The starting design is a 113-residue nanobody that lies across two helices of Cas2, a CRISPR-associated endoribonuclease from Actinomycetaceae. The poses and effects described here come from a structural model, so they are plausible predictions that no experiment has checked.

Target sequence: MALDAIIAYDIASNRRRTRIAALLEGWGFRIQESVFQLSVSQAELAEIQRQLQELIVESDDVIHIYRLCRSCANGIVVLGTAPTIHDRGLYLGVW

Starting nanobody: DVQLQASGGGSVQAGGSLRLSCVASQNIVDFLLMGWYRQVPGSQRERVALIAGSFISYAGSVEGRFTISRDNAKNSIYLQMNNLKPEDSAVYYCRAVGDRSYWGQGTQVTVSS

Predicted complex (target, then binder):
Amino acid sequence: MALDAIIAYDIASNRRRTRIAALLEGWGFRIQESVFQLSVSQAELAEIQRQLQELIVESDDVIHIYRLCRSCANGIVVLGTAPTIHDRGLYLGVW
Amino acid sequence: DVQLQASGGGSVQAGGSLRLSCVASQNIVDFLLMGWYRQVPGSQRERVALIAGSFISYAGSVEGRFTISRDNAKNSIYLQMNNLKPEDSAVYYCRAVGDRSYWGQGTQVTVSS
Repeated sequence: MALDAIIAYDIASNRRRTRIAALLEGWGFRIQESVFQLSVSQAELAEIQRQLQELIVESDDVIHIYRLCRSCANGIVVLGTAPTIHDRGLYLGVW
Repeated sequence: DVQLQASGGGSVQAGGSLRLSCVASQNIVDFLLMGWYRQVPGSQRERVALIAGSFISYAGSVEGRFTISRDNAKNSIYLQMNNLKPEDSAVYYCRAVGDRSYWGQGTQVTVSS
């Protein structure tokens, strides 16, 4: 049965951060600069967690994983439509 | 840079089979994850099948009908698609995750009734 998860990370190394982001893009969608939303099974989330553990340096990095029920995920509210500074810096004032 | 070449698409009657291939330009053991995604025009790409180390994941709509496999010697992954249905019609993309995401060019699969 699928569940929703929010994964937020603060990674000290650019290389490790890029690898973590690419991994999470394989499973879900970026919703903010260092935040992803996933819709995965419990077994898939466990595997994602194992992969993340292998990629981080525990003394330097931190990852939070928030598991959401389906109705809670459906209640997520998004305010604003601005692109992130990283991905869409060229969207200054367009629309 | 990493290149992925997808092939094996085509037209087939419902109930038929196709096998997709994706060849990478580097050793695939170095990727964190590889897999297949599909997209129907006007919709977002959806996961179909993923392989990460020994872990394999399928979308519910294809489980039992599709099989992902990996051949490290040929730097390739495959998607064996059996008992195809019209709703499986899409452009299929392979993806590899290493230092970043890499995408293949896509291969069209068309299943007619």

Residues are numbered sequentially along each chain, without an antibody numbering scheme. The target's W27 sits in the middle of the interface, surrounded by the binder's L33 from CDR1, R47 from the framework, and L50, F55 and S57 from CDR2. F55 and S57 also reach the target helix bearing E44 and E47, while L32 meets the target's Q51 and L55 further along it. CDR3 covers the other helix, where V97 rests on the target's A22, and R95 and D99 form salt bridges with the target's E25 and R15.

Each variant is built on the best design so far, the incumbent, and compared with it. Substitutions are always in the binder.

For binding to the target, F55Y with S57V is predicted to be strongly detrimental. The original F55 lies against the target's W27, A43, E44 and E47, and S57 hydrogen-bonds to that same E44. Valine cannot make this bond, and tyrosine adds a hydroxyl to a buried-looking ring position. The variant has no reliable pose, however, so neither explanation can be checked.

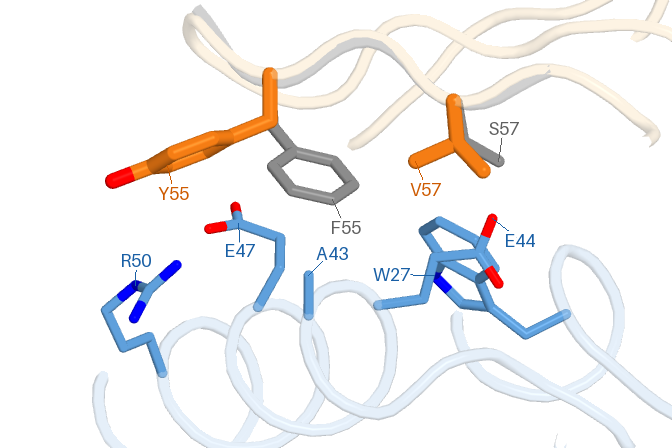
F55Y and S57V laid onto the incumbent's pose near the target's W27, A43, E44, E47 and R50, with old side chains gray, new ones orange and target residues blue. The close-ups each come from a single predicted structure, whose polar contacts are dashed; only those that persist from model to model count as bonds in the text.

With F55Y and Y58G, predicted binding weakens. The tyrosine at 55 keeps most of the old ring's contacts but loses the target's A43. Y58 only grazes the target's E44, and glycine gives up even that, perhaps also loosening the backbone. Across the interface, D99 lets go of the target's R15. Either substitution could be responsible.

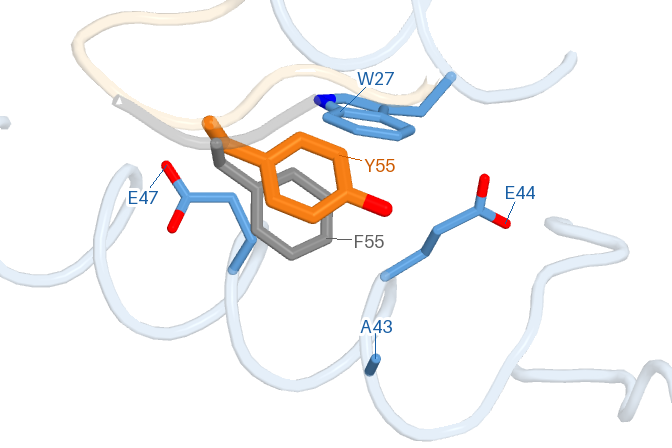
F55Y beside the target's W27, A43, E44 and E47.

Carrying L32D, G98R and D99T, the binder is expected to bind much like the incumbent. D32 trades packing on the target's L55 for a salt bridge with the target's R19, while T99 gives up the bridge to the target's R15. R98 makes little contact. One charge pair may simply replace another, and the starting design stays.

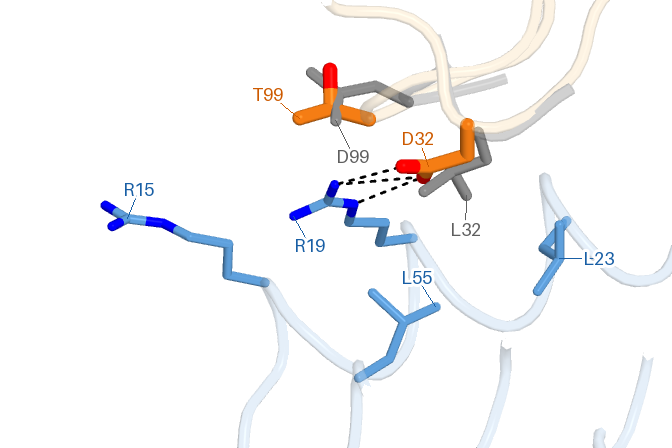
L32D and D99T with the target's R15, R19, L23 and L55.

For modelled binding, A52T is beneficial. Alanine at this CDR2 position scarcely reaches the target's E47 and Q51, whereas threonine hydrogen-bonds to the first and packs against the second. A slightly larger side chain with a hydroxyl seems well suited to this polar helix face. L33 also gains contact with the target's L23. This variant becomes the incumbent, with D99 now pairing with the target's R19.

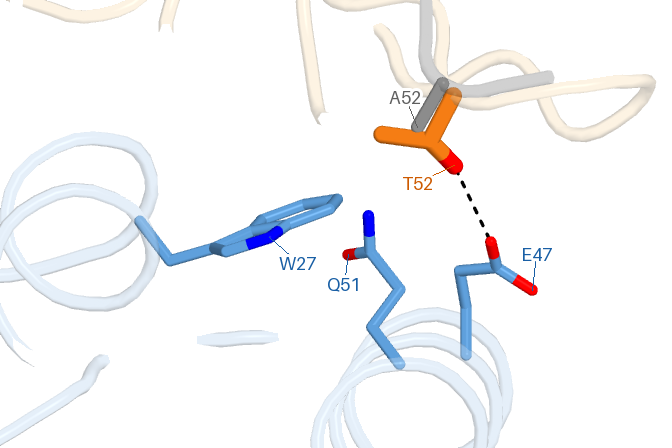
A52T among the target's W27, E47 and Q51.

With L50Y and R95S, computed binding holds roughly steady. Y50 keeps the leucine's contact with the target's W27 and adds a hydrogen bond to the backbone of the target's G26. Against that, S95 loses the arginine's whole grip on the target's E25, and framework residues Y37 and R47 lose their hydrogen bonds to the target's G26 and W27. The tyrosine may be offsetting those losses, but the pair is not kept.

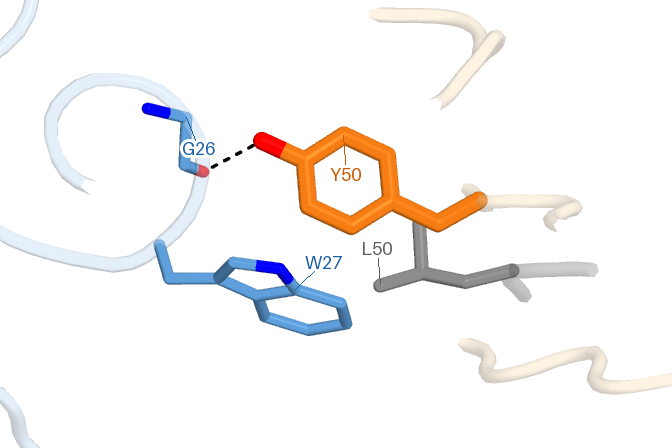
L50Y next to the target's G26 and W27.

Carrying R95D, the binder is predicted to bind far worse than the incumbent. The arginine's salt bridge, packing and backbone hydrogen bond with the target's E25 all disappear, as do the links from R47 to the target's S39 and from D99 to the target's R19. Since serine is tolerated here, at least alongside L50Y, placing a negative charge near a glutamate probably adds to the cost.

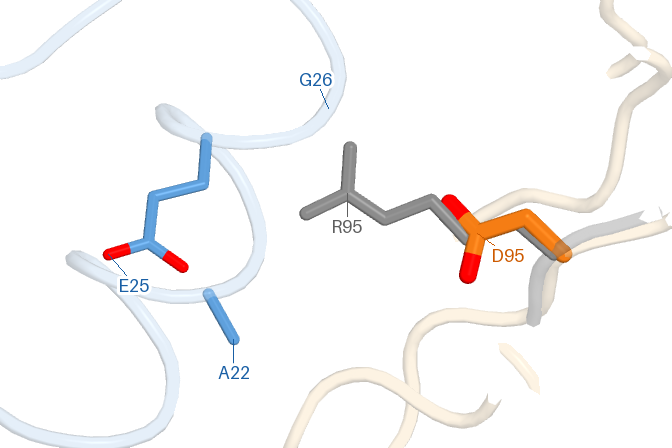
R95D facing the target's A22, E25 and G26.

For binding, the combination of L33S, L50K and D99K is expected to be very harmful. In the incumbent, both leucines touch the target's W27 and D99 pairs with the target's R19. The lysines would put one charge against a nonpolar ring and another near the target's arginines. No dependable pose emerges, and the three effects cannot be separated.

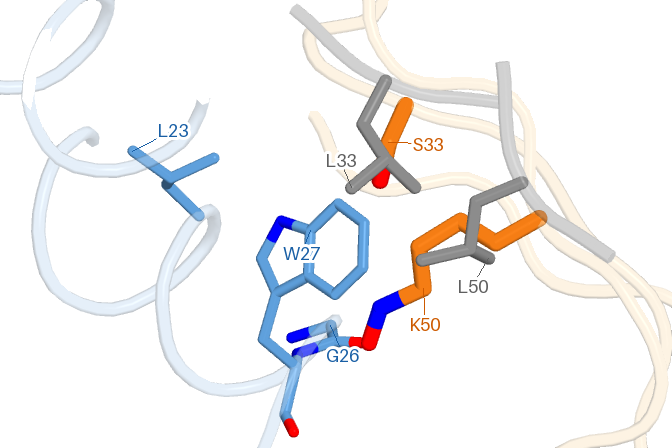
L50K and L33S around the target's L23, G26 and W27.

With F55L and S101L, modelled binding weakens sharply. The new leucine at 55 still meets the target's A43, E44 and E47, but it misses the target's W27, and R47 stops packing there too. Position 101 in CDR3 remains at the fringe. The visible changes suggest that leucine is a poor stand-in for the broad ring, though S101L may contribute.

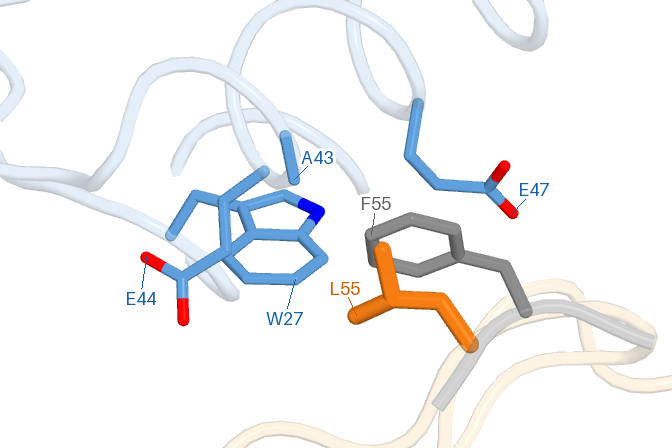
F55L against the target's W27, A43, E44 and E47.

Carrying F55K alone, the binder is computed to bind much worse than the incumbent. A lysine might look attractive beside the target's E44 and E47, but it forms no salt bridge, and of the phenylalanine's partners it keeps only E47. This spot appears to need a flat, nonpolar surface more than an opposite charge.

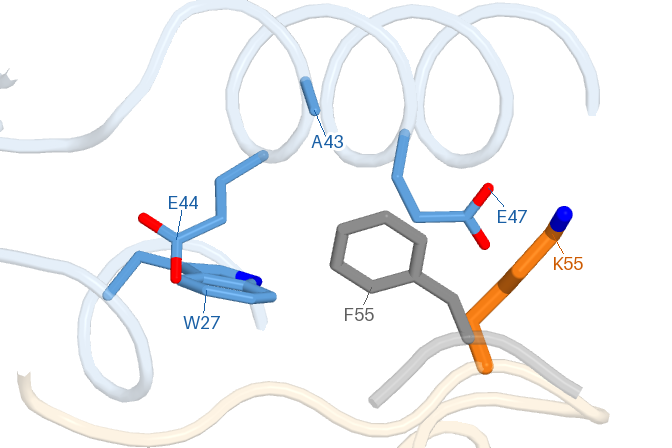
F55K near the target's W27, A43, E44 and E47.

For predicted binding, F55Q, S57T and Y58K are together highly unfavorable. Glutamine, like lysine, retains only the target's E47. T57 still packs against the target's W27 and E44 but loses the hydrogen bond despite having a hydroxyl, and K58 stays marginal. Two neighboring CDR2 contacts suffer at once, and either could matter.

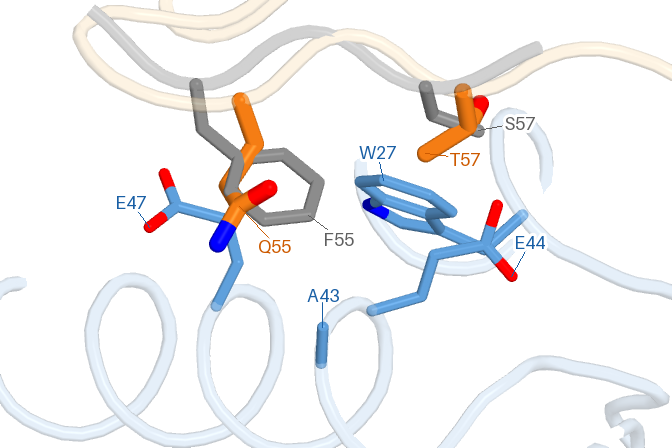
F55Q and S57T with the target's W27, A43, E44 and E47.

With M34L, G53D and D99E, predicted binding improves. E99, one methylene longer than aspartate, bridges to both R15 and R19 on the target. In CDR2, D53 creates a salt bridge with the target's R50, and its neighbor S54 gains a hydrogen bond to the same arginine. These gains seem to outweigh D53's closeness to the target's negatively charged E47. Position 34 in CDR1 has no stable contact before or after. The credit cannot be divided, and all three substitutions enter the incumbent.

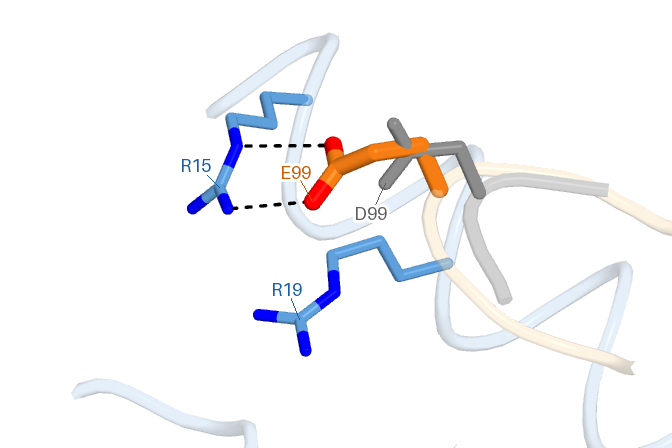
D99E with the target's R15 and R19.

Carrying L33V and G98L, the binder is expected to bind less well than the incumbent. L33 packs against the target's L23, G26 and W27, whereas the shorter valine only brushes the surface. L98 adds no real contact, and the adjacent E99 loses its bridge to the target's R15. The cause could lie in the lost packing or in a CDR3 disturbed by replacing its glycine.

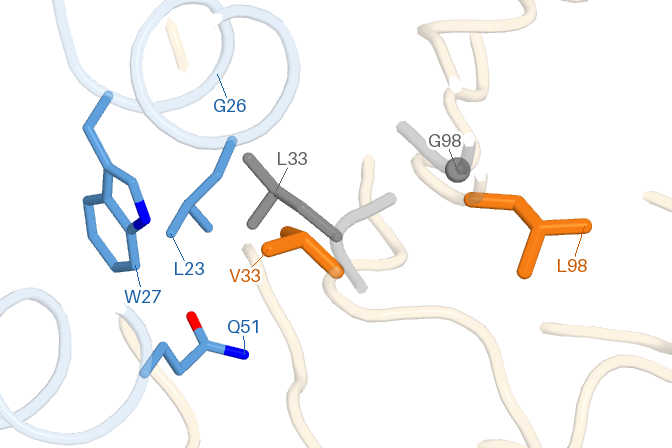
L33V and G98L, shown with the target's L23, G26, W27 and Q51.

For binding to the target, L50E with S54N is modelled as severely detrimental. Glutamate puts a charge where leucine covers the target's W27, and asparagine replaces the serine that bonds to the target's R50. The model cannot place this variant with confidence, so these remain suspicions, although it is the second such result with a charge at binder position 50.

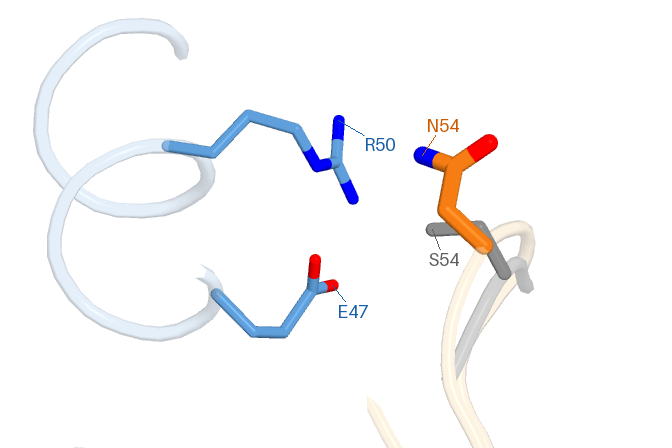
S54N beside the target's E47 and R50.

With L50I, S57N and V97I, computed binding drops steeply. Both isoleucines keep their predecessors' partners, the target's W27 for I50 and its A22 and L23 for I97. N57 still hydrogen-bonds to the target's E44 but leaves the target's W27, and L33, Y37 and T52 each lose a packing contact. The contacts only partly explain so large a fall, but they hint that the binder sits less snugly.

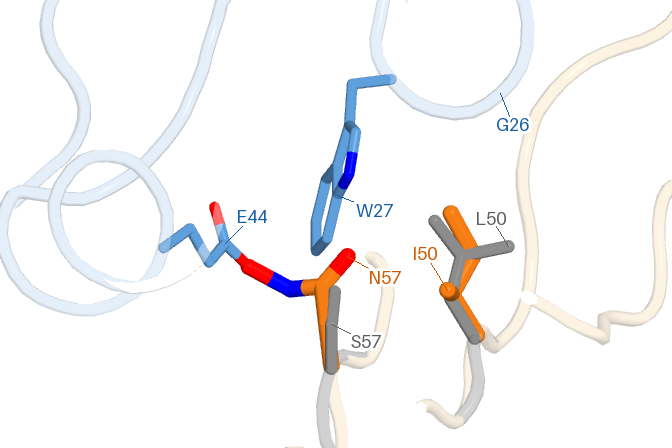
S57N and L50I near the target's G26, W27 and E44.

Carrying L33S and S101G, the binder is predicted to bind better than the incumbent. The contacts do not explain why: S33 abandons all of the leucine's packing, G101 stays peripheral, and F55 slips off the target's W27. R95 moves its backbone hydrogen bond from the target's E25 to A22. Both substitutions are carried forward. Leucine at 33 is evidently dispensable here, which shifts suspicion in the earlier variants toward the two lysines and G98L.

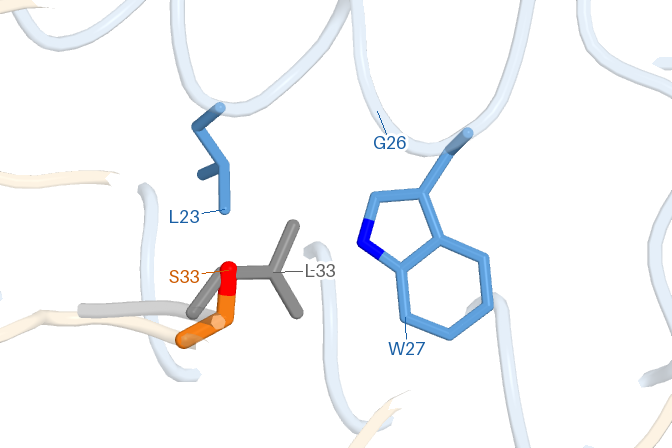
L33S by the target's L23, G26 and W27.

For binding, S57E with E99N is expected to be deeply unfavorable. The first replaces a hydrogen-bond donor to the target's E44 with a like charge, and the second removes the charge that pairs with the target's R15. Both plausibly hurt, but the variant yields no trustworthy pose to inspect.

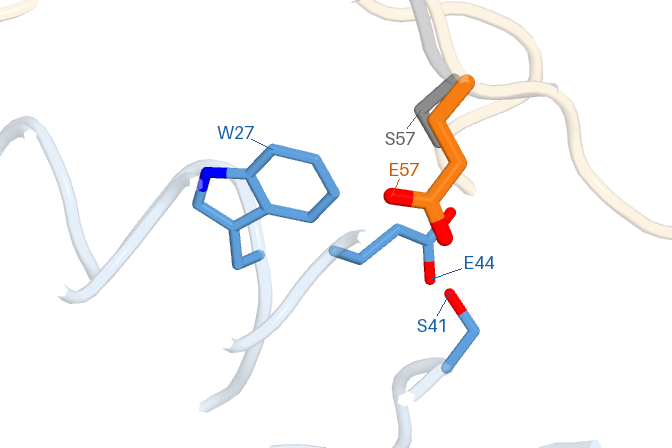
S57E laid onto the incumbent's pose, with the target's W27, S41 and E44.

With V97I, modelled binding weakens. Valine nestles against the target's A22 and L23, while isoleucine keeps only A22, and R95 stops packing on the target's E25. A new hydrogen bond from the G98 backbone to the target's R19 does not compensate. Even one extra carbon seems enough to shift CDR3 on this helix.

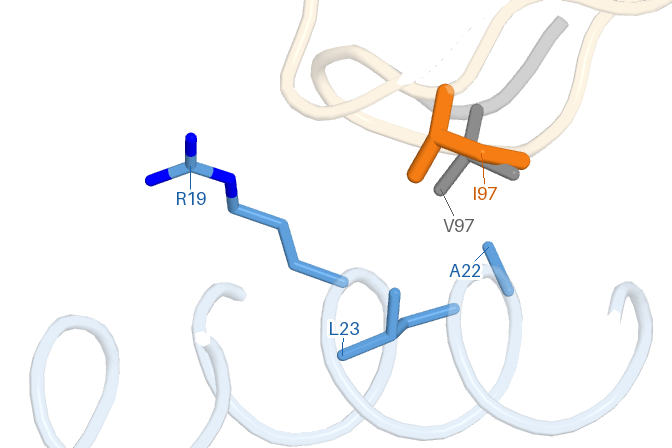
V97I against the target's R19, A22 and L23.

Carrying S57L, the binder is predicted to bind far more weakly than the incumbent. Leucine still touches the target's W27 and E44 but cannot hydrogen-bond to the glutamate. T52 also loses packing on the target's E47, and D53 its bridge to the target's R50, suggesting that the added bulk displaces CDR2. Every variant that replaces S57 fares badly, though only this one isolates the position.

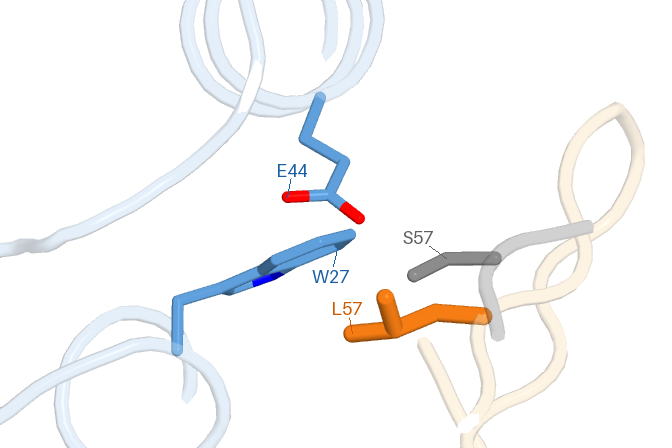
S57L with the target's W27 and E44.

The best design overall therefore carries L33S, M34L, A52T, G53D, D99E and S101G. Its interface is modelled with confidence, and it is predicted to bind far better than the starting design.

Final nanobody: DVQLQASGGGSVQAGGSLRLSCVASQNIVDFLSLGWYRQVPGSQRERVALITDSFISYAGSVEGRFTISRDNAKNSIYLQMNNLKPEDSAVYYCRAVGERGYWGQGTQVTVSS

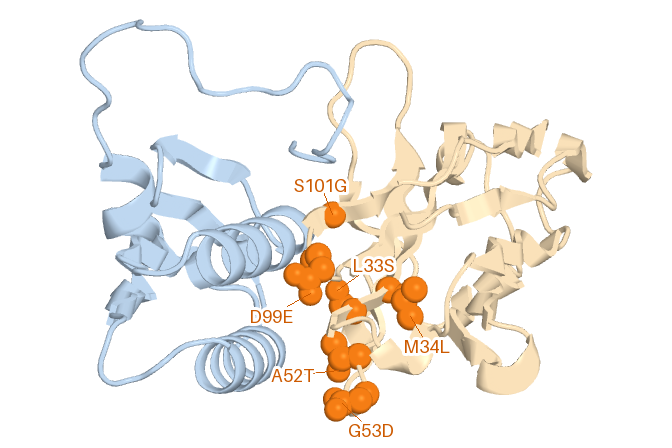
The final complex, with the target pale blue, the binder pale orange and side chains that differ from the start as orange spheres.

For this target, the predictions favor a binder that closely surrounds the target's W27, here with L50, R47 and S57, while Y37 and R47 hydrogen-bond to the nearby target backbone. On the acidic helix face, they favor phenylalanine at binder position 55 and small hydroxyl-bearing side chains at 52 and 57, which bond to the target's E47 and E44. Valine at 97 suits the target's A22 and L23, and position 33 can be small.

Around that center, the preferred designs pair opposite charges: R95 with the target's E25, E99 with the target's R15, and D53 with the target's R50, supported by S54. The two acids arrive together, so their separate worth is uncertain. The predictions argue against an acid at 95, a larger side chain at 57 or 97, and giving up the ring at 55. More tentatively, they also disfavor a charge at binder position 50.